# Fitting a nanobody to a Big-1 domain surface

A surface that mixes aromatic and aliphatic side chains with carboxylates poses a chemical problem: a binder must cover the greasy groups without stripping water from charges it cannot pair. The site here, built mostly of strands and loops, belongs to a Big-1 domain-containing protein from a Crocinitomicaceae bacterium.

Target sequence: MNRENNLYNSRNWAKYLLILFVFIGIQSCYKPKSTIATITVLNDSNNSPVSGATVRLFYEDPTGINTSIIDVQNETTSEGIVNFDFSEYYKDGQAGFAVLDIEVNNTFVGVVQIEERTTTEKTVYL

Starting nanobody (VHH): QVQLQESGGGLVQAGGSLRLSCAASGTIPSNYRRGWYRQAPGKQREWVAGINRYGYTFYADFVKGRFTISRDNAKNTVFLQMNSLKPEDTAVYYCNRLLHIFSPGDDPWGKGTQVTVSS

Folding the sequences together gives this model.
Amino acid sequence: MNRENNLYNSRNWAKYLLILFVFIGIQSCYKPKSTIATITVLNDSNNSPVSGATVRLFYEDPTGINTSIIDVQNETTSEGIVNFDFSEYYKDGQAGFAVLDIEVNNTFVGVVQIEERTTTEKTVYL
Amino acid sequence: QVQLQESGGGLVQAGGSLRLSCAASGTIPSNYRRGWYRQAPGKQREWVAGINRYGYTFYADFVKGRFTISRDNAKNTVFLQMNSLKPEDTAVYYCNRLLHIFSPGDDPWGKGTQVTVSS
């Protein structure tokens, strides 16, 4: 009967599609190490975490001609922590490190050096 | 192009002091970010100290407390005052701009200045 043949053909196609999907999924699970900066912001007076603080990581280019610059910001959690992922800056032979200025709520508090394929941890005080 | 010239190196006994100079020429502002680096024989070049345009100073952990970076904007010169020197500080010291470091050779390195600390 035509309906039963269509069902068998459909089930066979689904098996092949499922197998192909599994192979594609397995091949895409492997990733290289990330490049991360983890910034912790504490109150200088009592070392308590500073929540909701705006952390900016950047370097200055006073010439204005460099189109590949770093200038990123995000807010700290209730634990005073914020993470920055720089992994896309270190693809296809983009090797090295960057020294970035750290501002918290528009106030300079220090610098961080990030290096390819590492997690750098830095604590700063307000 | 920016040209940076290091000077002030020499031979010194452990516990001694040296003051390195980095004179810049060319068209960059005198308050550009600049840094000191060093390279010992057979080792990779490593960052030592830096100063940003606001005059804020920052140091690698291994030299904090012994070295002081400063700047004279009128002379377009950055200094590294090195105190309490140890034999492991023996290296060629380089200055460079801390402009951008994602690509090797963004700025050419100078000849550097040799610092030798004897025990």
């Amino acid at each position: 009967m035509n309906r039963e043949n269509n069902l068998y053909n459909s089930r066979n196609w689904a098996k092949y599609l499922l197998i192909l999907f599994v192979f594609i999924g397995i091949q895409s699970c492997y990733k290289p190490k990330s490049t991360i900066a983890t910034i912790t912001v504490l109150n200088d007076s009592n070392n308590s975490p500073v929540s909701g603080a705006t952390v900016r990581l950047f370097y200055e280019d006073p010439t204005g001609i460099n189109t590949s610059i770093i200038d990123v910001q995000n807010e700290t959690t209730s634990e005073g922590i914020v993470n920055f992922d720089f992994s896309e800056y270190y693809k296809d032979g983009q090797a090295g490190f960057a020294v970035l200025d750290i501002e918290v709520n528009n106030t300079f508090v220090g610098v961080v050096q990030i290096e390819e394929r590492t997690t750098t941890e830095k604590t700063v005080y307000l | 192009q920016v040209q940076l010239q290091e000077s002030g190196g020499g031979l010194v006994q452990a516990g001694g002091s040296l003051r390195l100079s980095c004179a810049a020429s060319g068209t960059i502002p005198s308050n550009y970010r600049r840094g000191w680096y060093r390279q010992a024989p057979g080792k990779q070049r490593e960052w030592v100290a830096g100063i940003n345009r606001y005059g804020y100073t920052f140091y690698a952990d291994f030299v904090k407390g012994r070295f002081t970076i400063s700047r004279d904007n009128a002379k377009n010169t950055v200094f590294l005052q090195m105190n309490s020197l140890k034999p492991e500080d023996t290296a060629v010291y380089y200055c460079n701009r801390l402009l951008h470091i994602f690509s090797p050779g963004d700025d050419p390195w100078g000849k550097g200045t040799q610092v030798t600390v004897s025990s």

Every structure and binding outcome below was computed, not measured. Residues are numbered sequentially along each chain, not by an antibody scheme, and belong to the binder unless marked as the target's.

## Mutant 1

Y32A+L99G+H100P+P104Q gave a tighter predicted binder than the starting design and became the running best. In CDR3, H100 had rested on target Y59, whereas P100 reached target I70 too, suggesting that a nonpolar ring suited this patch. In CDR1, A32 gave up most of the tyrosine's contact with target P62, while P29 met target T63. G99 still only grazed target Y59, Q104 had no steady partner, and F102 left target I70, Y89 and Y90. No single change could be credited.

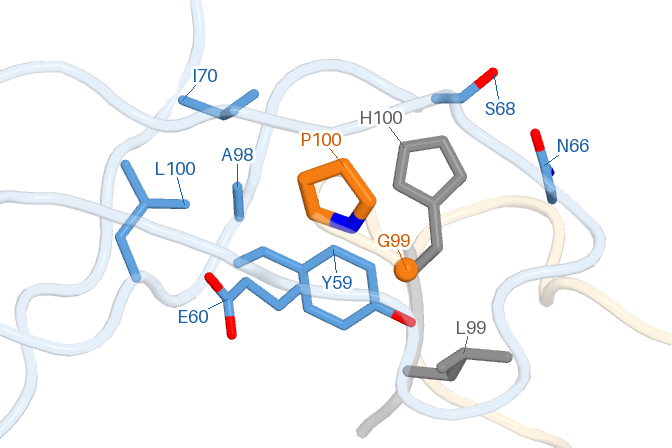
H100P+L99G near target Y59 and I70, with old side chains gray, new ones orange and target residues blue. Only one of the repeated predictions is pictured each time, with dashes for its possible hydrogen bonds; only those that persist from model to model count as bonds in the text.

## Mutant 2

R33F+G99F+I101V+D106E, when placed in the running best, shifted predicted binding very unfavorably. R33 in CDR1 had lain against target Y59, hydrogen-bonded to the target V99 backbone and formed a salt bridge with target D101. Phenylalanine can supply neither polar interaction, and valine shortened a side chain that had touched target Y89 and Y90. Either loss may have mattered, but no reliable complex emerged to show it.

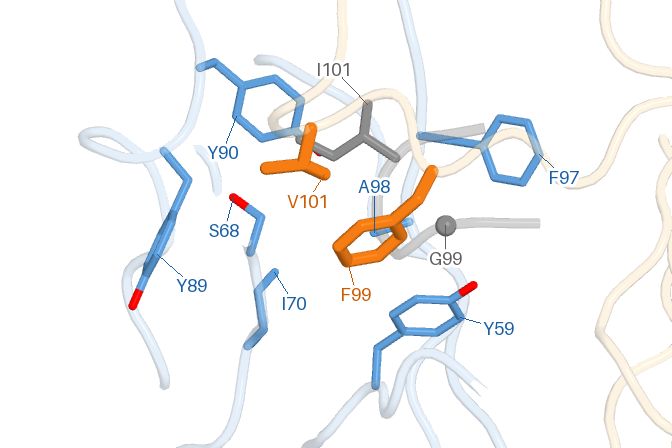
I101V+G99F near target Y59, Y89 and Y90.

## Mutant 3

The R33Y variant was predicted to bind worse than the running best. Tyrosine kept the contact with target Y59 and hydrogen-bonded to target D101, but the salt bridge and the bond to the target V99 backbone disappeared. This isolated change suggested that arginine's charge and multiple donors mattered beyond its packing.

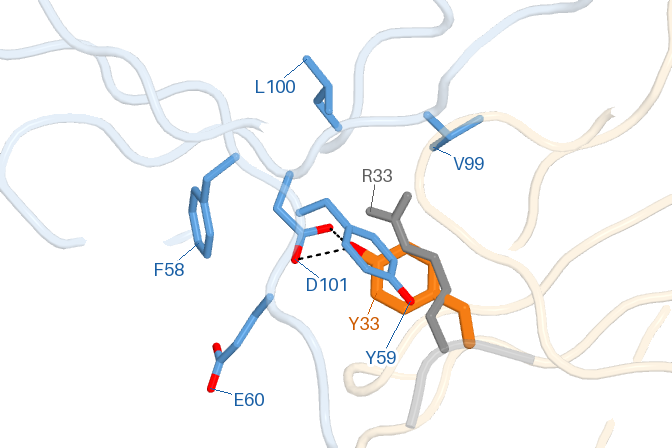
R33Y beside target Y59, V99 and D101.

## Mutant 4

R33Y+Y56L+L98Y+I101M produced a far looser predicted binder than the running best, with no dependable placement on the target. Besides repeating the arginine loss, it removed the CDR2 ring that had covered target F108, G110 and V111. It also altered L98, whose backbone had bonded to target Y59, and I101, which had touched target Y89 and Y90. Several weakened contacts plausibly added up.

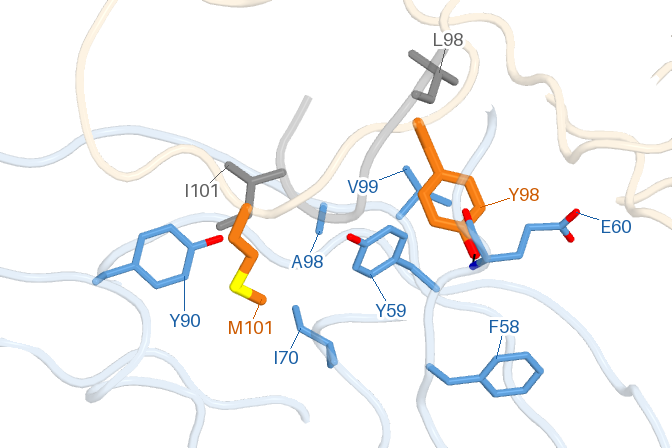
I101M+L98Y near target Y59, I70 and Y90.

## Mutant 5

Placing P29S+A32D+R53K+P100A in the running best weakened predicted binding. K53 preserved the salt bridge to target E60, A100 still touched target Y59 and I70, and S29 traded packing on target T63 for a hydrogen bond to the target P62 backbone. However, R33 lost its bridge to target D101. The new carboxylate at neighboring position 32, which hardly met the target, may have disturbed that pairing.

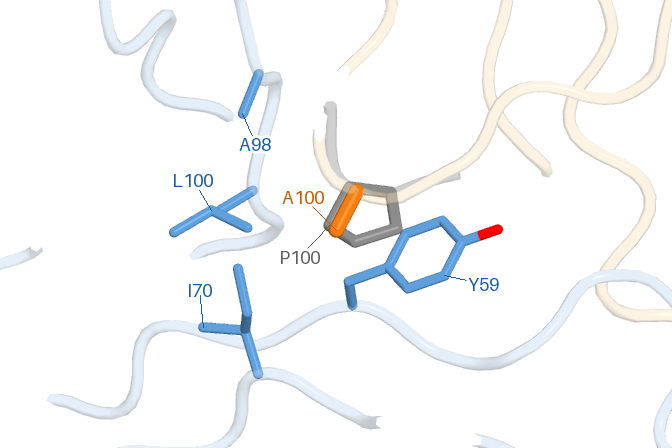
P100A beside target Y59 and I70.

## Mutant 6

The D106L variant was predicted to bind better than the running best and was carried forward. Both side chains only brushed target Y59 from CDR3, so direct contacts did not explain the gain. Removing a negative charge may have eased the approach to an acidic site.

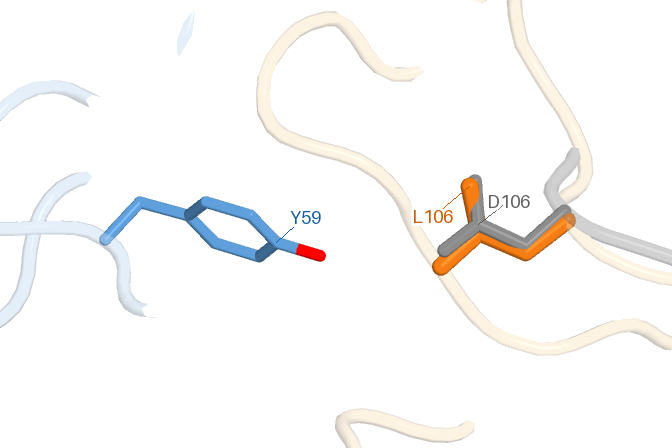
D106L near target Y59, with the old binder laid onto the new pose.

## Mutant 7

R33N+Y54Q+F58Y+L98I yielded a looser modelled binder than the running best. Short, neutral N33 lost the arginine's bonds to target V99 and D101. In CDR2, Q54 stayed against target F108 but lacked the tyrosine's hydrogen bond to target E103. Y58 still covered target V99 and V111, and I98 kept the backbone bond to target Y59, making the polar losses the likelier cause.

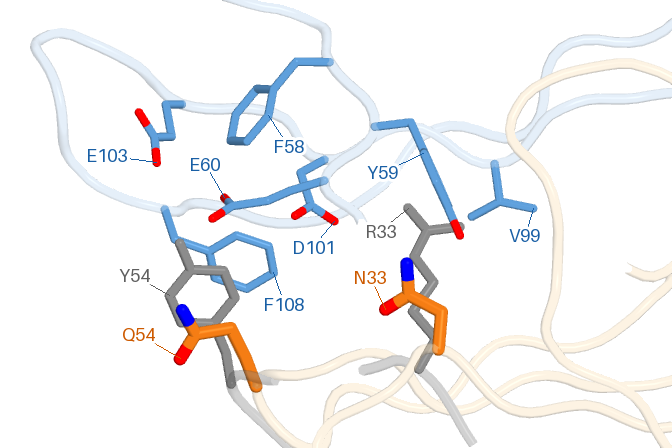
R33N+Y54Q near target D101, E103 and F108.

## Mutant 8

G99M+F102H, introduced into the running best, shifted computed binding unfavorably. M99 found no lasting partner where glycine had skimmed target Y59. F102 had lain on target F97 and V99, whereas the more polar histidine met target Q94. Framework W47 gained target V99, but P29 and N31 left target P62. Lost hydrophobic cover or reduced CDR3 flexibility could have been responsible.

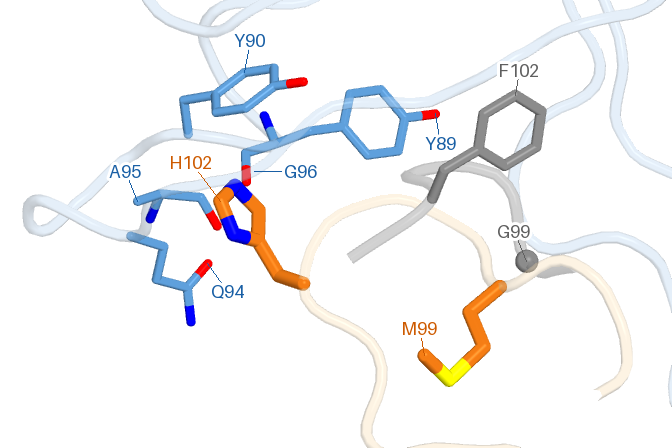
F102H+G99M near target Y90 and Q94, with the old binder laid onto the new pose.

## Mutant 9

The N52Y+Y56N+L98F+F102N variant was predicted to bind far worse than the running best. Y52 touched target V99 instead of hydrogen-bonding to target D101, and N56 kept only target V111 from the tyrosine's broad footprint. The bonds from position 98 to target Y59 and from Y54 to target E103 also vanished. New interactions, including backbone pairing of N102 with target F97 and a bridge from R53 to target D101, apparently could not compensate.

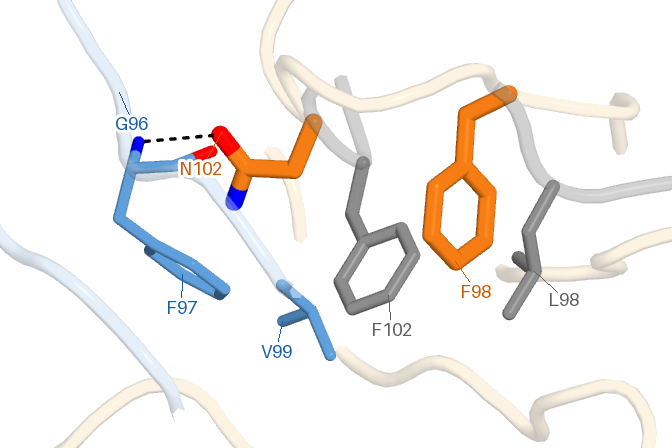
F102N+L98F with target G96, F97 and V99.

## Mutant 10

P100W gave a binder predicted to be about as tight as the running best, and proline was retained. Proline had touched target Y59, while tryptophan also reached target S68, I70, Y89, A98 and L100 and paired its backbone with target V99. There was evidently room for a large ring, but the contacts did not explain why filling it brought no benefit.

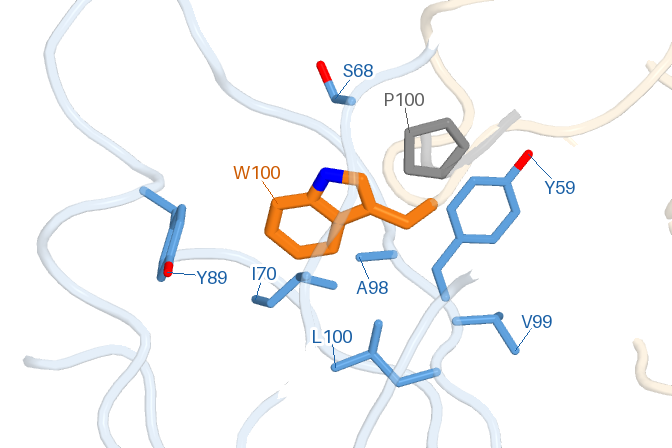
P100W among target Y59, I70, Y89 and L100.

## Mutant 11

F58L+L98A+F102Y+L106F, when added to the running best, sharply weakened predicted binding. F58 had covered target V99 and V111, and F102 target F97 and V99. Removing one ring and adding a hydroxyl to the other may have spoiled this hydrophobic patch, while A98 may have supported CDR3 less well. Without a trustworthy pose, these remained guesses.

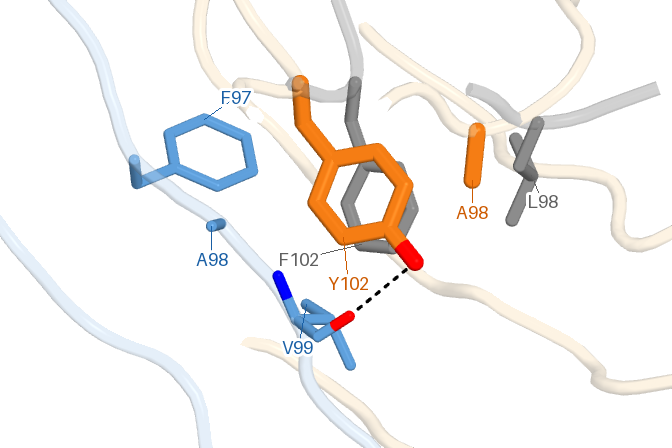
F102Y+L98A with target F97, A98 and V99.

## Mutant 12

The R33H+N52G+L98F+F102L variant bound worse than the running best in the predictions. H33 retained only the packing on target Y59, and G52 had no side chain to offer, so target D101 lost both its partners, although R53 stepped in. F98 exchanged the backbone bond to target Y59 for contact with target V99, and binder D61 came close to the like-charged target E115. These costs seemingly outweighed L102's backbone pairing with target F97.

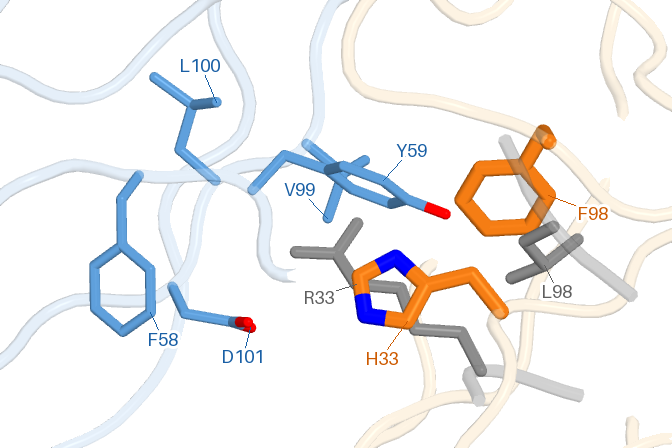
R33H+L98F near target Y59, V99 and D101.

## Mutant 13

N31M+Y54L+Y56H made a far looser predicted binder than the running best, and its position on the target was uncertain. N31 had touched target P62, and both tyrosines had leaned on target F108. Leucine cannot reproduce Y54's hydrogen bond to target E103, and histidine offers a smaller, more polar ring, so damage to this aromatic pair was a plausible cause.

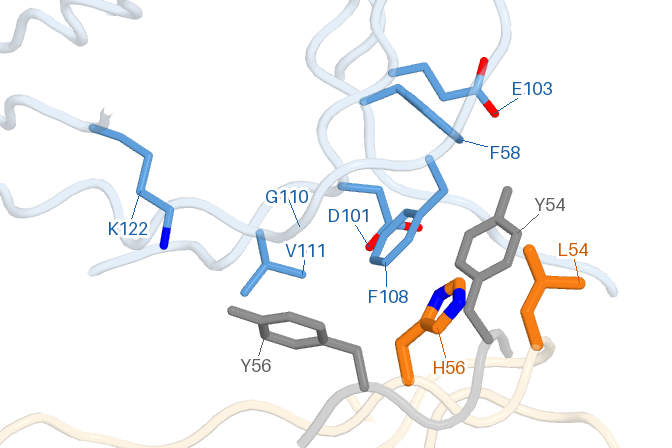
Y56H+Y54L near target E103, F108 and V111.

## Mutant 14

In the running best, R53L+Y54F+I101L shifted modelled binding unfavorably. L53 lost the salt bridge to target E60, and F54 kept target F108 but lacked the hydroxyl that had bonded to target E103. L101 added target Y90 to the existing contact with target Q94, probably too little to repay abandoning two carboxylates.

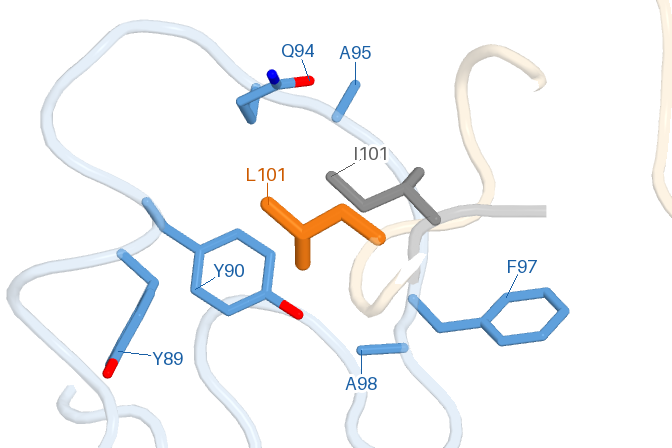
I101L beside target Y90 and Q94.

## Mutant 15

The N31I+Y54N+Y56F+I101P variant was predicted to bind far worse than the running best and gave no credible complex. The tyrosines over target F108 were again replaced, one losing its ring and the other its hydroxyl. N31 had met target P62 and I101 target Q94, and a second consecutive proline may have distorted CDR3. The individual effects could not be separated.

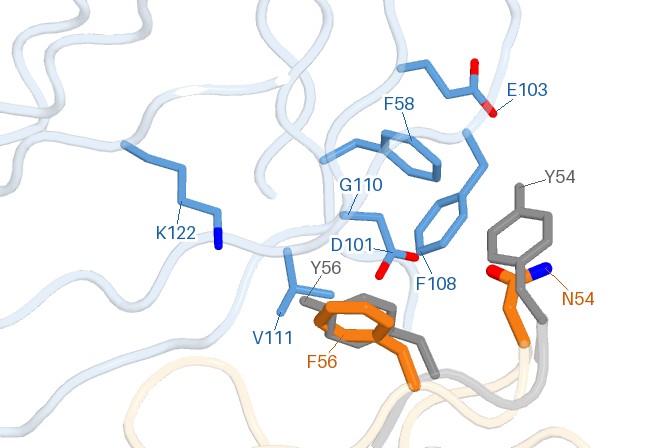
Y56F+Y54N near target E103, F108 and G110.

## Mutant 16

R53K resulted in about as tight a predicted binder as the running best, which stayed unchanged. Lysine formed the same salt bridge from CDR2 to target E60, suggesting that positive charge mattered more here than arginine's shape.

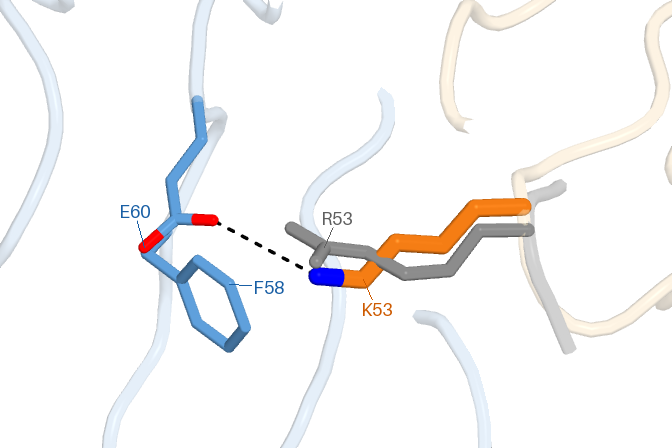
R53K beside target F58 and E60.

## Mutant 17

I101F+F102V, when placed in the running best, shifted predicted binding very favorably, and both changes were kept. I101 had rested only on target Q94, whereas F101 also reached target I70, Y90 and A98. V102 preserved the contacts with target F97 and V99 and added backbone pairing with target F97. Moving the ring one position earlier plausibly filled a largely hydrophobic recess while letting the backbones meet, though neither change was tested alone.

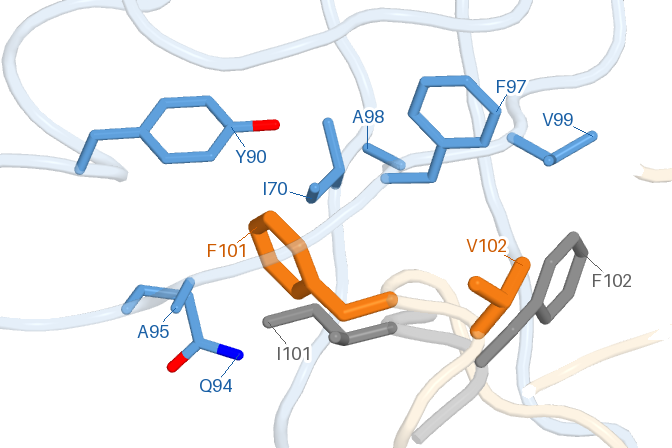
I101F+F102V among target I70, Y90, F97 and A98.

## Mutant 18

The R53K+T57G+L98M variant was predicted to bind better than the running best and replaced it. K53 kept the bridge to target E60, M98 kept the backbone bond to target Y59, and position 57 still had no steady partner. Elsewhere, A32 settled against target P62 and N52 against target D101, while F101 left target I70 and V102 left target V99. Since R53K alone had been neutral, the other changes may have adjusted the loops, but the contacts gave no clear explanation.

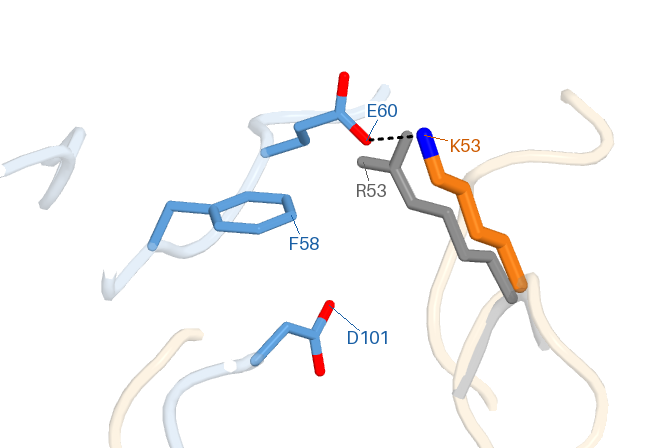
R53K near target E60 and D101.

## What the predictions favored

Mutant 18 was the best design overall, with a confidently modelled interface and far better predicted binding than the start. It carried Y32A+R53K+T57G+L98M+L99G+H100P+I101F+F102V+P104Q+D106L.

Final sequence: QVQLQESGGGLVQAGGSLRLSCAASGTIPSNARRGWYRQAPGKQREWVAGINKYGYGFYADFVKGRFTISRDNAKNTVFLQMNSLKPEDTAVYYCNRMGPFVSQGLDPWGKGTQVTVSS

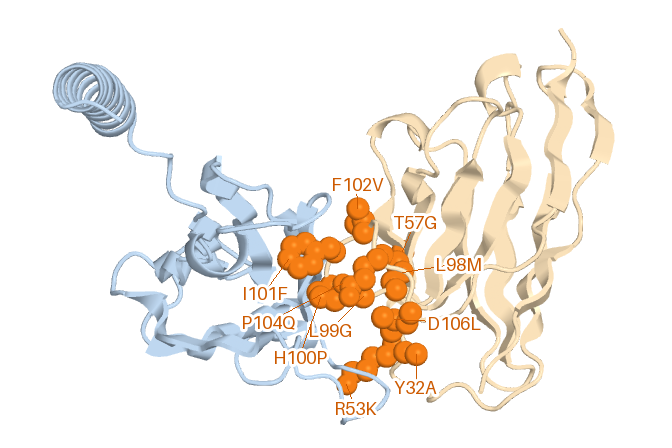
The final complex, with the target pale blue, the binder pale orange and side chains that differ from the start as orange spheres.

The predictions favored a partner for each of the site's central carboxylates: R33 and N52 for target D101, arginine or lysine at 53 for target E60, and Y54 for target E103. Beside these, the rings of Y54, Y56 and F58 covered target F108, V111 and V99, although the evidence for them came from combined changes.

In CDR3, they favored proline or tryptophan at 100 against target Y59, and phenylalanine at 101 toward target Y90 and A98 together with a compact valine at 102 along target F97. Leucine or methionine at 98 preserved the backbone bond to target Y59, and leucine was preferred to aspartate at 106.

The predictions argued against replacing R33, altering both CDR2 tyrosines together, or trading polar partners of the target's acids for hydrophobic groups. Extra contact area alone did not ensure tighter predicted binding.